Side-chain replacements in a nanobody against a zebrafish PH domain

One glutamate on a strand of the target stood out at this site, because all three binding loops (CDRs) of the starting nanobody touched it. The target was the PH domain of zebrafish pleckstrin homology domain-containing family J member 1. Every structure and outcome here was computed, and none was confirmed by experiment.

Target sequence: PTQRAAELGMRGPKKGDVVKKRFVKLIVNFLFYFRTDEDEPIGALLLEQCRVEREDLQVFSIVFLDEAERKYLFECDSQEQCAEWIDAIIKASY

Starting nanobody: QVQLQESGGGLVQPGGSLRLSCAASGTILSDSVLGWYRQAPGKERELVASINRYGKEAYAESVEGRFTISRDNVKNTLYLQMNSLKPEDTAMYYCRDVYENSWGQGTQVTVSS

Predicted structure:
């Protein structure tokens, strides 16, 4: 079953990407993201070879340690939610 | 080009208040997550307060109840109201636009008797 799910702001790693609302689900070591009204995922992130960083009280990032060092930003609704997501992703990435 | 400029720092006695301002140009503050950070001599820069695009505020435990972050979208200005100031609040205070990773130059706050 889903370990954690919430609607978060999410920005992809490409220049020009903007923050958009996404429904984000953590399932085992995958982070799936969806448009808020849709059942089909836009994509998924495999949480391997990555690090989680706190960018702000309500923002965390996931940086993938590939040659491009892709960085995804996630905006939470509270600092508690941010801390909970960081902890969950760290645990899932082992 | 994004430019952030802090003002409002100064010398104040313990228990006093200050209001910091951060004027922005080249960006629309309501479209980002904004933060106030501080750095005391010999210490790492730390998060103090933030406000997201929807107006949700968050505070470090050390300042909660004493500091209030706010944003004036008409003036495109971020504020930090600091009340009940203590000597440990002494630091250089910076504003940051998190999505642009842009920082202001800082404004010094000194709390001493």
């Amino acid at each position: 079953p889903t370990q954690r799910a919430a609607e978060l702001g999410m920005r992809g790693p490409k220049k020009g990407d903007v923050v958009k609302k996404r429904f984000v689900k953590l399932i085992v070591n995958f982070l799936f993201y969806f448009r808020t009204d849709e059942d089909e995922p836009i994509g998924a992130l495999l949480l391997e070879q990555c690090r989680v960083e706190r960018e702000d009280l309500q923002v965390f990032s996931i940086v993938f340690l590939d040659e491009a060092e892709r960085k995804y930003l996630f905006e939470c609704d509270s600092q508690e939610q941010c801390a909970e997501w960081i902890d969950a992703i760290i645990k899932a990435s082992y | 080009q994004v430019q952030l400029q802090e003002s409002g720092g100064g010398l104040v006695q313990p228990g006093g208040s200050l209001r910091l301002s951060c004027a922005a140009s080249g960006t629309i503050l309501s479209d980002s997550v904004l933060g106030w950070y501080r750095q005391a001599p010999g210490k790492e820069r730390e998060l103090v307060a933030s406000i997201n695009r929807y107006g949700k505020e968050a505070y470090a435990e050390s300042v909660e109840g004493r500091f209030t972050i706010s944003r004036d979208n008409v003036k495109n200005t971020l504020y930090l109201q600091m009340n009940s100031l203590k000597p440990e609040d002494t630091a250089m205070y910076y504003c940051r636009d998190v999505y642009e990773n842009s920082w202001g130059q800082g404004t010094q706050v000194t709390v001493s008797s």

Numbering ran sequentially along each chain, rather than by an antibody scheme. The glutamate was the target's Glu75, and the site also included its acidic Glu55, Asp56 and Asp77, nonpolar Val19, Leu57 and Val59, and polar Gln58 and Gln79. Each mutant was made from the running best and compared with it.

1. R53T replaced the binder's Arg53 in CDR2, which had formed a salt bridge with the target's Glu75 and rested against its Val19. The mutant was a better predicted binder and became the running best. Thr53 lay against Glu75 and hydrogen-bonded to it through both backbone and side chain. Close contact from a short polar residue apparently outweighed a charge pair made by a long, flexible one.

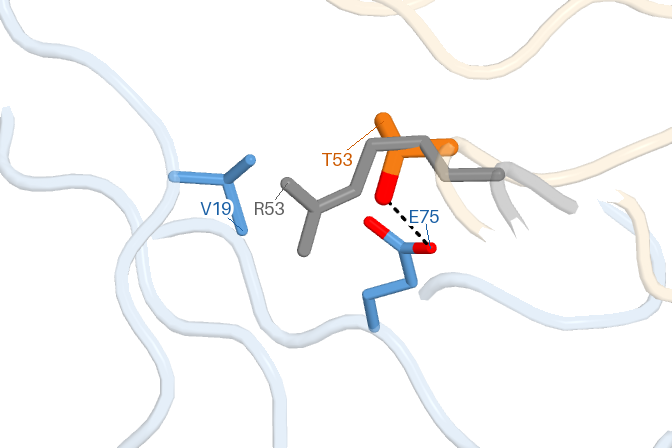
R53T beside the target's Val19 and Glu75, with the old side chain gray, the new one orange and target residues blue. In every panel, a dashed line is a polar contact in that particular model; only those that persist from model to model count as bonds in the text.

2. E57D shortened the binder's Glu57, a CDR2 residue that had only grazed the target's Gln58. Computed binding went down, and Glu57 stayed. Aspartate made the same marginal contact, while the binder's Ser50 lost its hydrogen bond to Gln58. Drawing the charge nearer the backbone may have disturbed the loop, though the contacts gave no firm explanation.

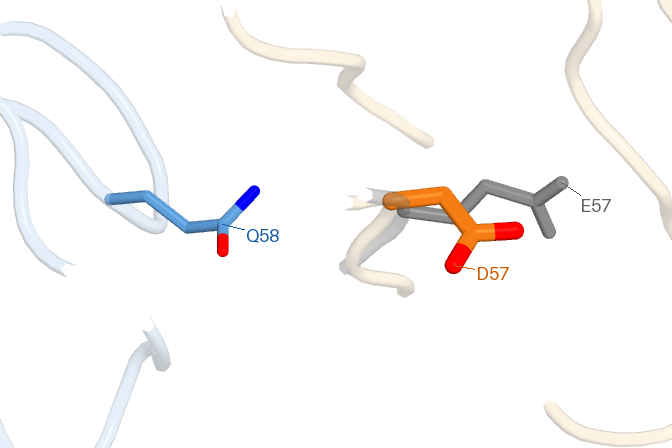
E57D with the target's Gln58.

3. A58S added a hydroxyl to the binder's Ala58 in CDR2, which had nestled against the target's Leu57 and Gln58. The replacement was predicted to weaken binding greatly and was dropped. The mutant could not be placed reliably on the target. A hydroxyl pressed against a leucine gives up water and may find no partner, a plausible cost here.

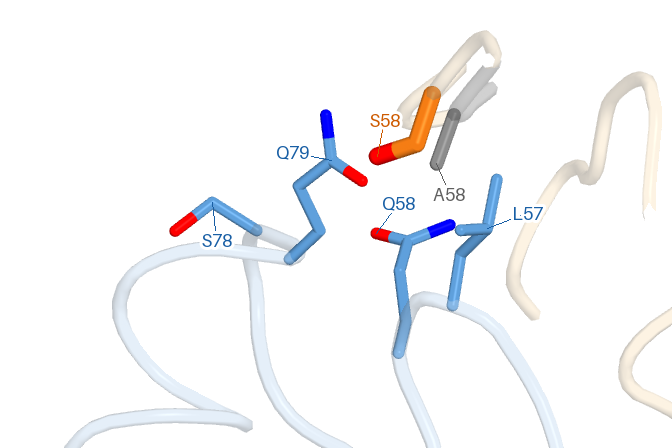
A58S among the target's Leu57, Gln58, Ser78 and Gln79.

4. V33K put lysine in place of the binder's Val33 in CDR1, which had touched the target's Asp56, Val59 and Glu75. This mutant came out far behind in the prediction and was discarded. No dependable bound arrangement emerged. Despite the two acids nearby, the space probably suited a compact nonpolar group better than a long charged chain.

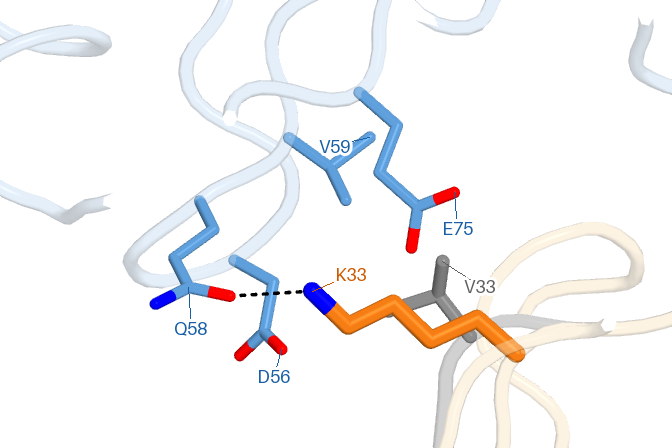
V33K with the target's Asp56, Gln58, Val59 and Glu75.

5. Y59N exchanged the binder's Tyr59 in CDR2, whose backbone had hydrogen-bonded to the target's Gln79. Computed binding went up, and Asn59 joined Thr53 in the running best. The backbone bond remained and no new contact appeared. The ring was evidently dispensable, but the contacts did not show why removing it helped.

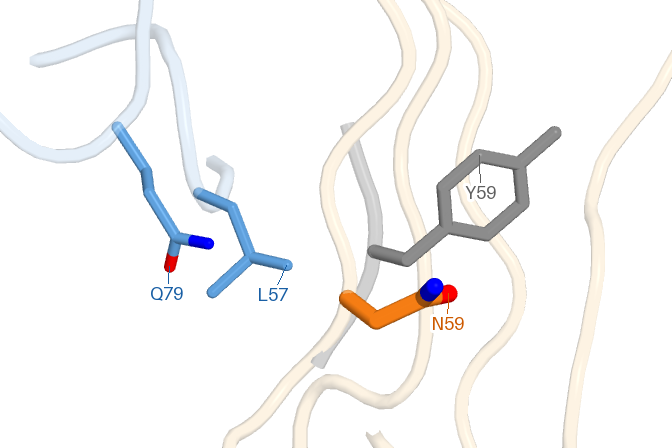
Y59N near the target's Leu57 and Gln79.

6. Y54W enlarged the binder's Tyr54 in CDR2, which had leaned on the target's Lys21 and hydrogen-bonded to it. The result was a much poorer predicted binder, so tyrosine remained. Tryptophan touched the target's Gly9, Lys21 and Glu75 but made no hydrogen bond, and the binder's Tyr37, Ser50 and Asn52 each lost a contact. The larger ring may have nudged the nanobody out of position.

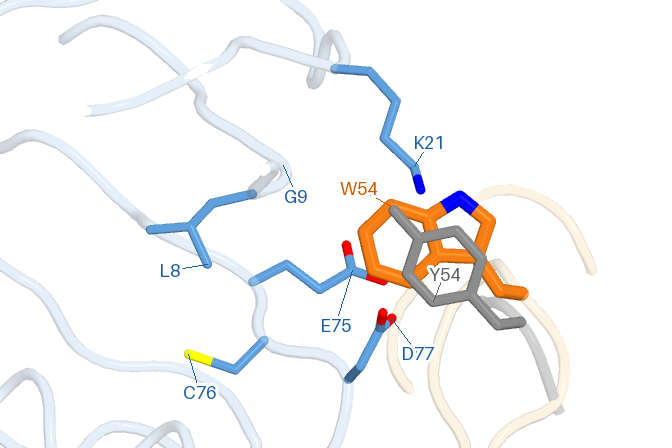
Y54W with the target's Leu8, Gly9, Lys21, Glu75, Cys76 and Asp77.

7. K56N removed the charge of the binder's Lys56 in CDR2, whose backbone had bonded to the target's Gln58. Predicted binding was essentially unchanged, and lysine was retained. Asn56 kept that bond and added one to the backbone of the target's Asp77, while the binder's Val98 slipped off the target's Val59. The positive charge seemed unnecessary, or else gain and loss cancelled.

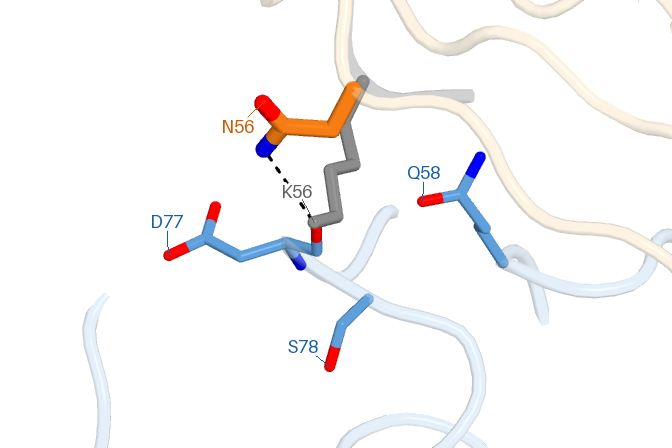
K56N beside the target's Gln58, Asp77 and Ser78.

8. A58L placed a larger nonpolar side chain at the binder's Ala58, then in contact with the target's Leu57, Gln58 and Gln79. Computed binding fell sharply, and alanine stayed. Leucine touched the target's Ser78 instead of Gln79. Other contacts shifted too, with the binder's Asn52 and Tyr99 losing hydrogen bonds to the target's Cys76 and Arg11, respectively. Together with A58S, this suggested a tight spot that tolerated neither bulk nor polarity.

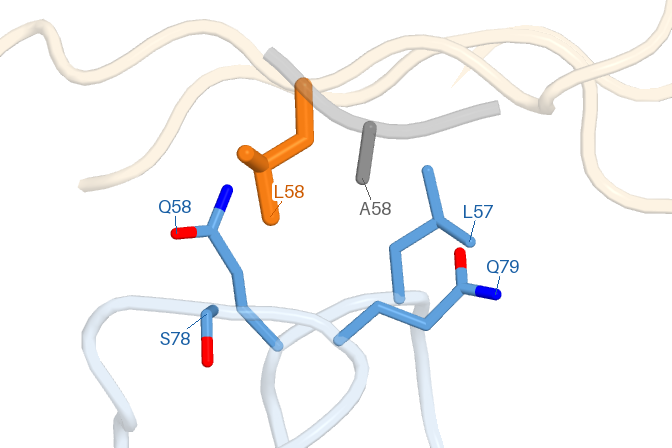
A58L among the target's Leu57, Gln58, Ser78 and Gln79.

9. G35N gave a side chain to the binder's Gly35 in CDR1, which had scarcely reached the target's Asp56. The mutant came out level in the prediction and was not adopted. Asn35 hydrogen-bonded to Asp56, and the binder's Thr53 and Tyr54 gained contacts, but its Tyr37 and Ser50 lost some. The new bond appeared to rearrange the interface without adding to it overall.

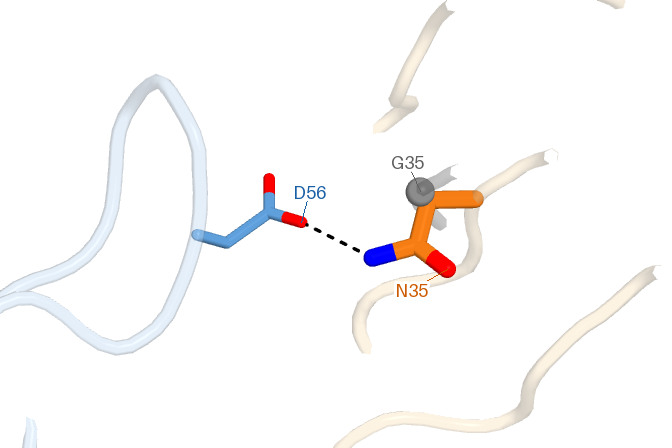
G35N with the target's Asp56.

10. S50L replaced the binder's Ser50 in CDR2, which had hydrogen-bonded to the target's Asp56 and Gln58 and touched its Leu57. Binding was predicted to weaken severely, and serine was kept. The modelling found no convincing complex. Leucine could not make the hydroxyl's bonds and probably crowded the polar target residues as well.

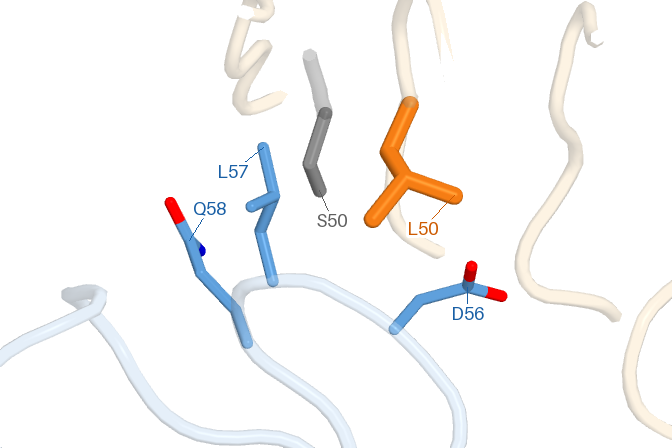
S50L against the target's Asp56, Leu57 and Gln58.

11. Y99G stripped the side chain from the binder's Tyr99 in CDR3. Tyrosine had covered the target's Val19, Leu73 and Glu75, hydrogen-bonded to Glu75, and bonded through its backbone to the target's Arg11. The mutant was a far poorer predicted binder and was set aside. Its position on the target became uncertain. Glycine likely left the nonpolar patch bare, removed a partner for Glu75 and loosened the loop.

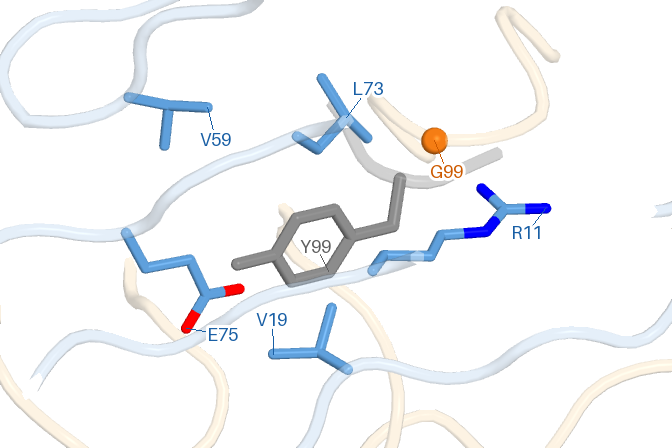
Y99G with the target's Arg11, Val19, Val59, Leu73 and Glu75.

12. Y54N put a small amide at the binder's Tyr54, whose contacts had been with the target's Lys21. The mutant came out ahead in the prediction, and Asn54 was carried forward. It hydrogen-bonded to the target's Asp77 instead. The binder's Asn52 traded its bond to the target's Gln58 for one to Asp77, and the binder's Lys56 settled against that same aspartate. Set beside Y54W, this suggested that a small hydrogen-bond donor let the loop close around Asp77 better than either ring did.

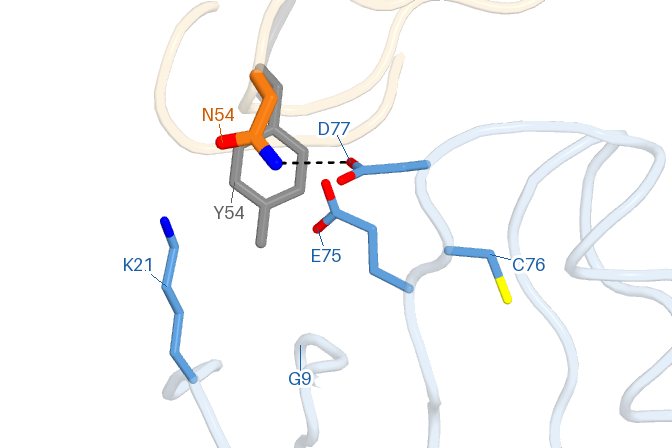
Y54N with the target's Gly9, Lys21, Glu75, Cys76 and Asp77.

13. N52L substituted leucine for the binder's Asn52 in CDR2, which had touched the target's Gln58 and Glu75 and hydrogen-bonded to its Asp77 and the backbone of its Cys76. Computed binding declined, so asparagine stayed. Leucine preserved the packing but neither bond, and other contacts shifted. Since the two residues are similar in size, the missing amide was the likeliest cause.

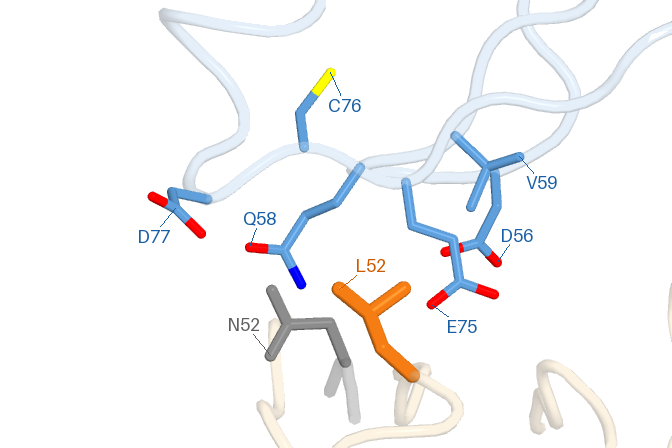
N52L among the target's Asp56, Gln58, Val59, Glu75, Cys76 and Asp77.

14. I28D introduced a charge at the binder's Ile28 in CDR1, which had made no lasting contact with the target. The prediction hardly moved, and the running best kept isoleucine. Aspartate also stayed clear of the target, which probably explained why so different a side chain mattered so little.

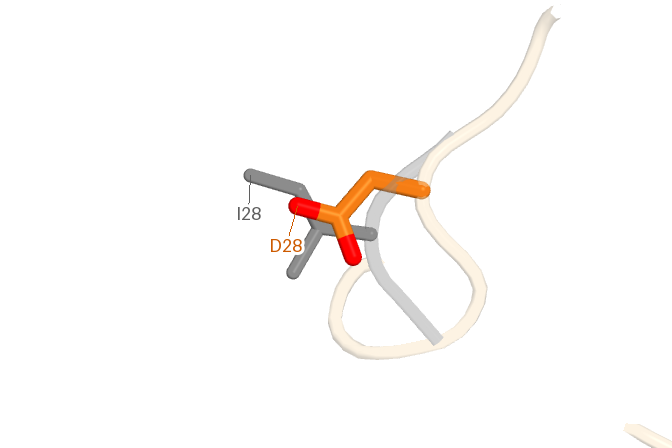
I28D, with no target residue near enough to be drawn.

15. T53K returned a positive charge to the binder's position 53, where threonine had lain against the target's Glu75 and hydrogen-bonded to it. The mutant fell far behind in the prediction, and Thr53 was retained. No trustworthy placement was found. With threonine ahead of both arginine and lysine, close fit to Glu75 seemed to count for more than opposite charge.

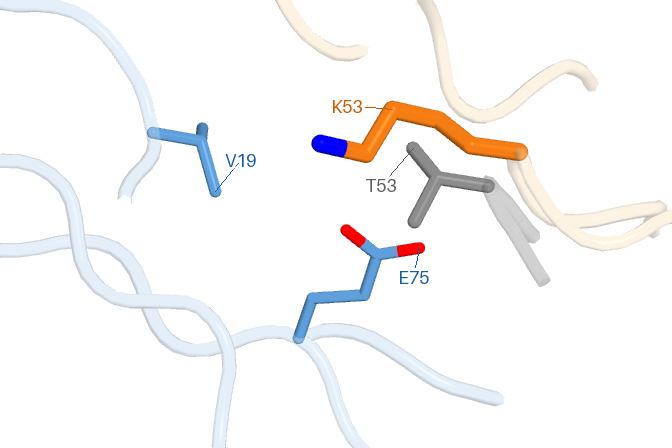
T53K beside the target's Val19 and Glu75.

16. R96M replaced the binder's Arg96 in CDR3, which had held the target's Glu55 by a salt bridge and a hydrogen bond to its backbone. Computed binding dropped steeply, and arginine stayed. Methionine made no persistent contact with the target. It is long but has neither charge nor a side-chain donor, so losing the hold on Glu55 probably accounted for the drop.

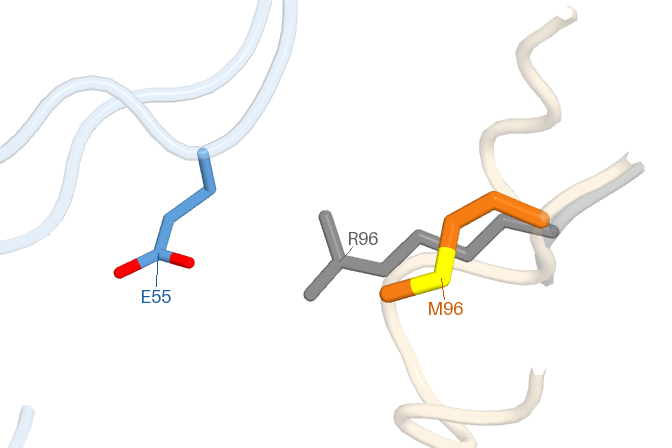
R96M with the target's Glu55.

17. N59L made the binder's Asn59 nonpolar, at a position whose backbone had bonded to the target's Gln79. Predicted binding held steady, and asparagine was kept. Leucine made the same backbone bond. The earlier gain over tyrosine therefore seemed unrelated to the amide, and may have come from shedding the ring.

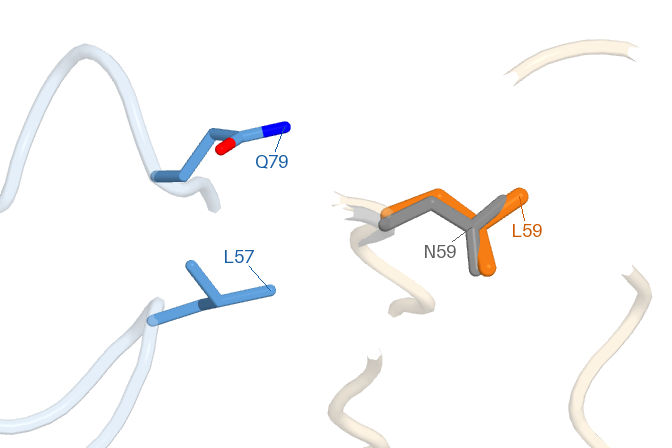
N59L near the target's Leu57 and Gln79.

The best design overall was R53T+Y54N+Y59N, with all three replacements in CDR2. It was a far better predicted binder than the starting nanobody, although its modelled interface was only moderately certain.

Final nanobody: QVQLQESGGGLVQPGGSLRLSCAASGTILSDSVLGWYRQAPGKERELVASINTNGKEANAESVEGRFTISRDNVKNTLYLQMNSLKPEDTAMYYCRDVYENSWGQGTQVTVSS

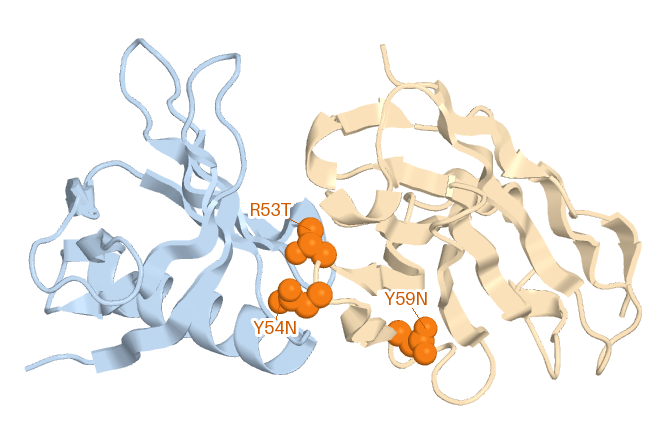
The whole final complex, with the target pale blue, the binder pale orange and the side chains that differ from the start as orange spheres.

Against this target, the predictions favored short polar side chains in the binder's CDR2: Ser50 for the target's Asp56 and Gln58, Thr53 for its Glu75, and Asn52 and Asn54 for its Asp77. They favored compact nonpolar residues at the binder's Val33 and Ala58. In CDR3 they favored Arg96 paired with the target's Glu55, and Tyr99 spread over the target's Val19, Leu73 and Glu75. The binder's positions 56 and 59 bonded through the backbone and allowed some choice, with asparagine or leucine preferred to tyrosine at 59.

The changes to avoid in the binder, according to the predictions, were lysine at 33 or 53, tryptophan at 54, aspartate at 57, serine or leucine at 58, leucine at 50 or 52, and loss of the arginine at 96 or the tyrosine at 99. Although the site was rich in acids, the predictions depended on positive charge clearly only opposite the target's Glu55, and elsewhere favored side chains that fitted closely and supplied well-placed hydrogen bonds.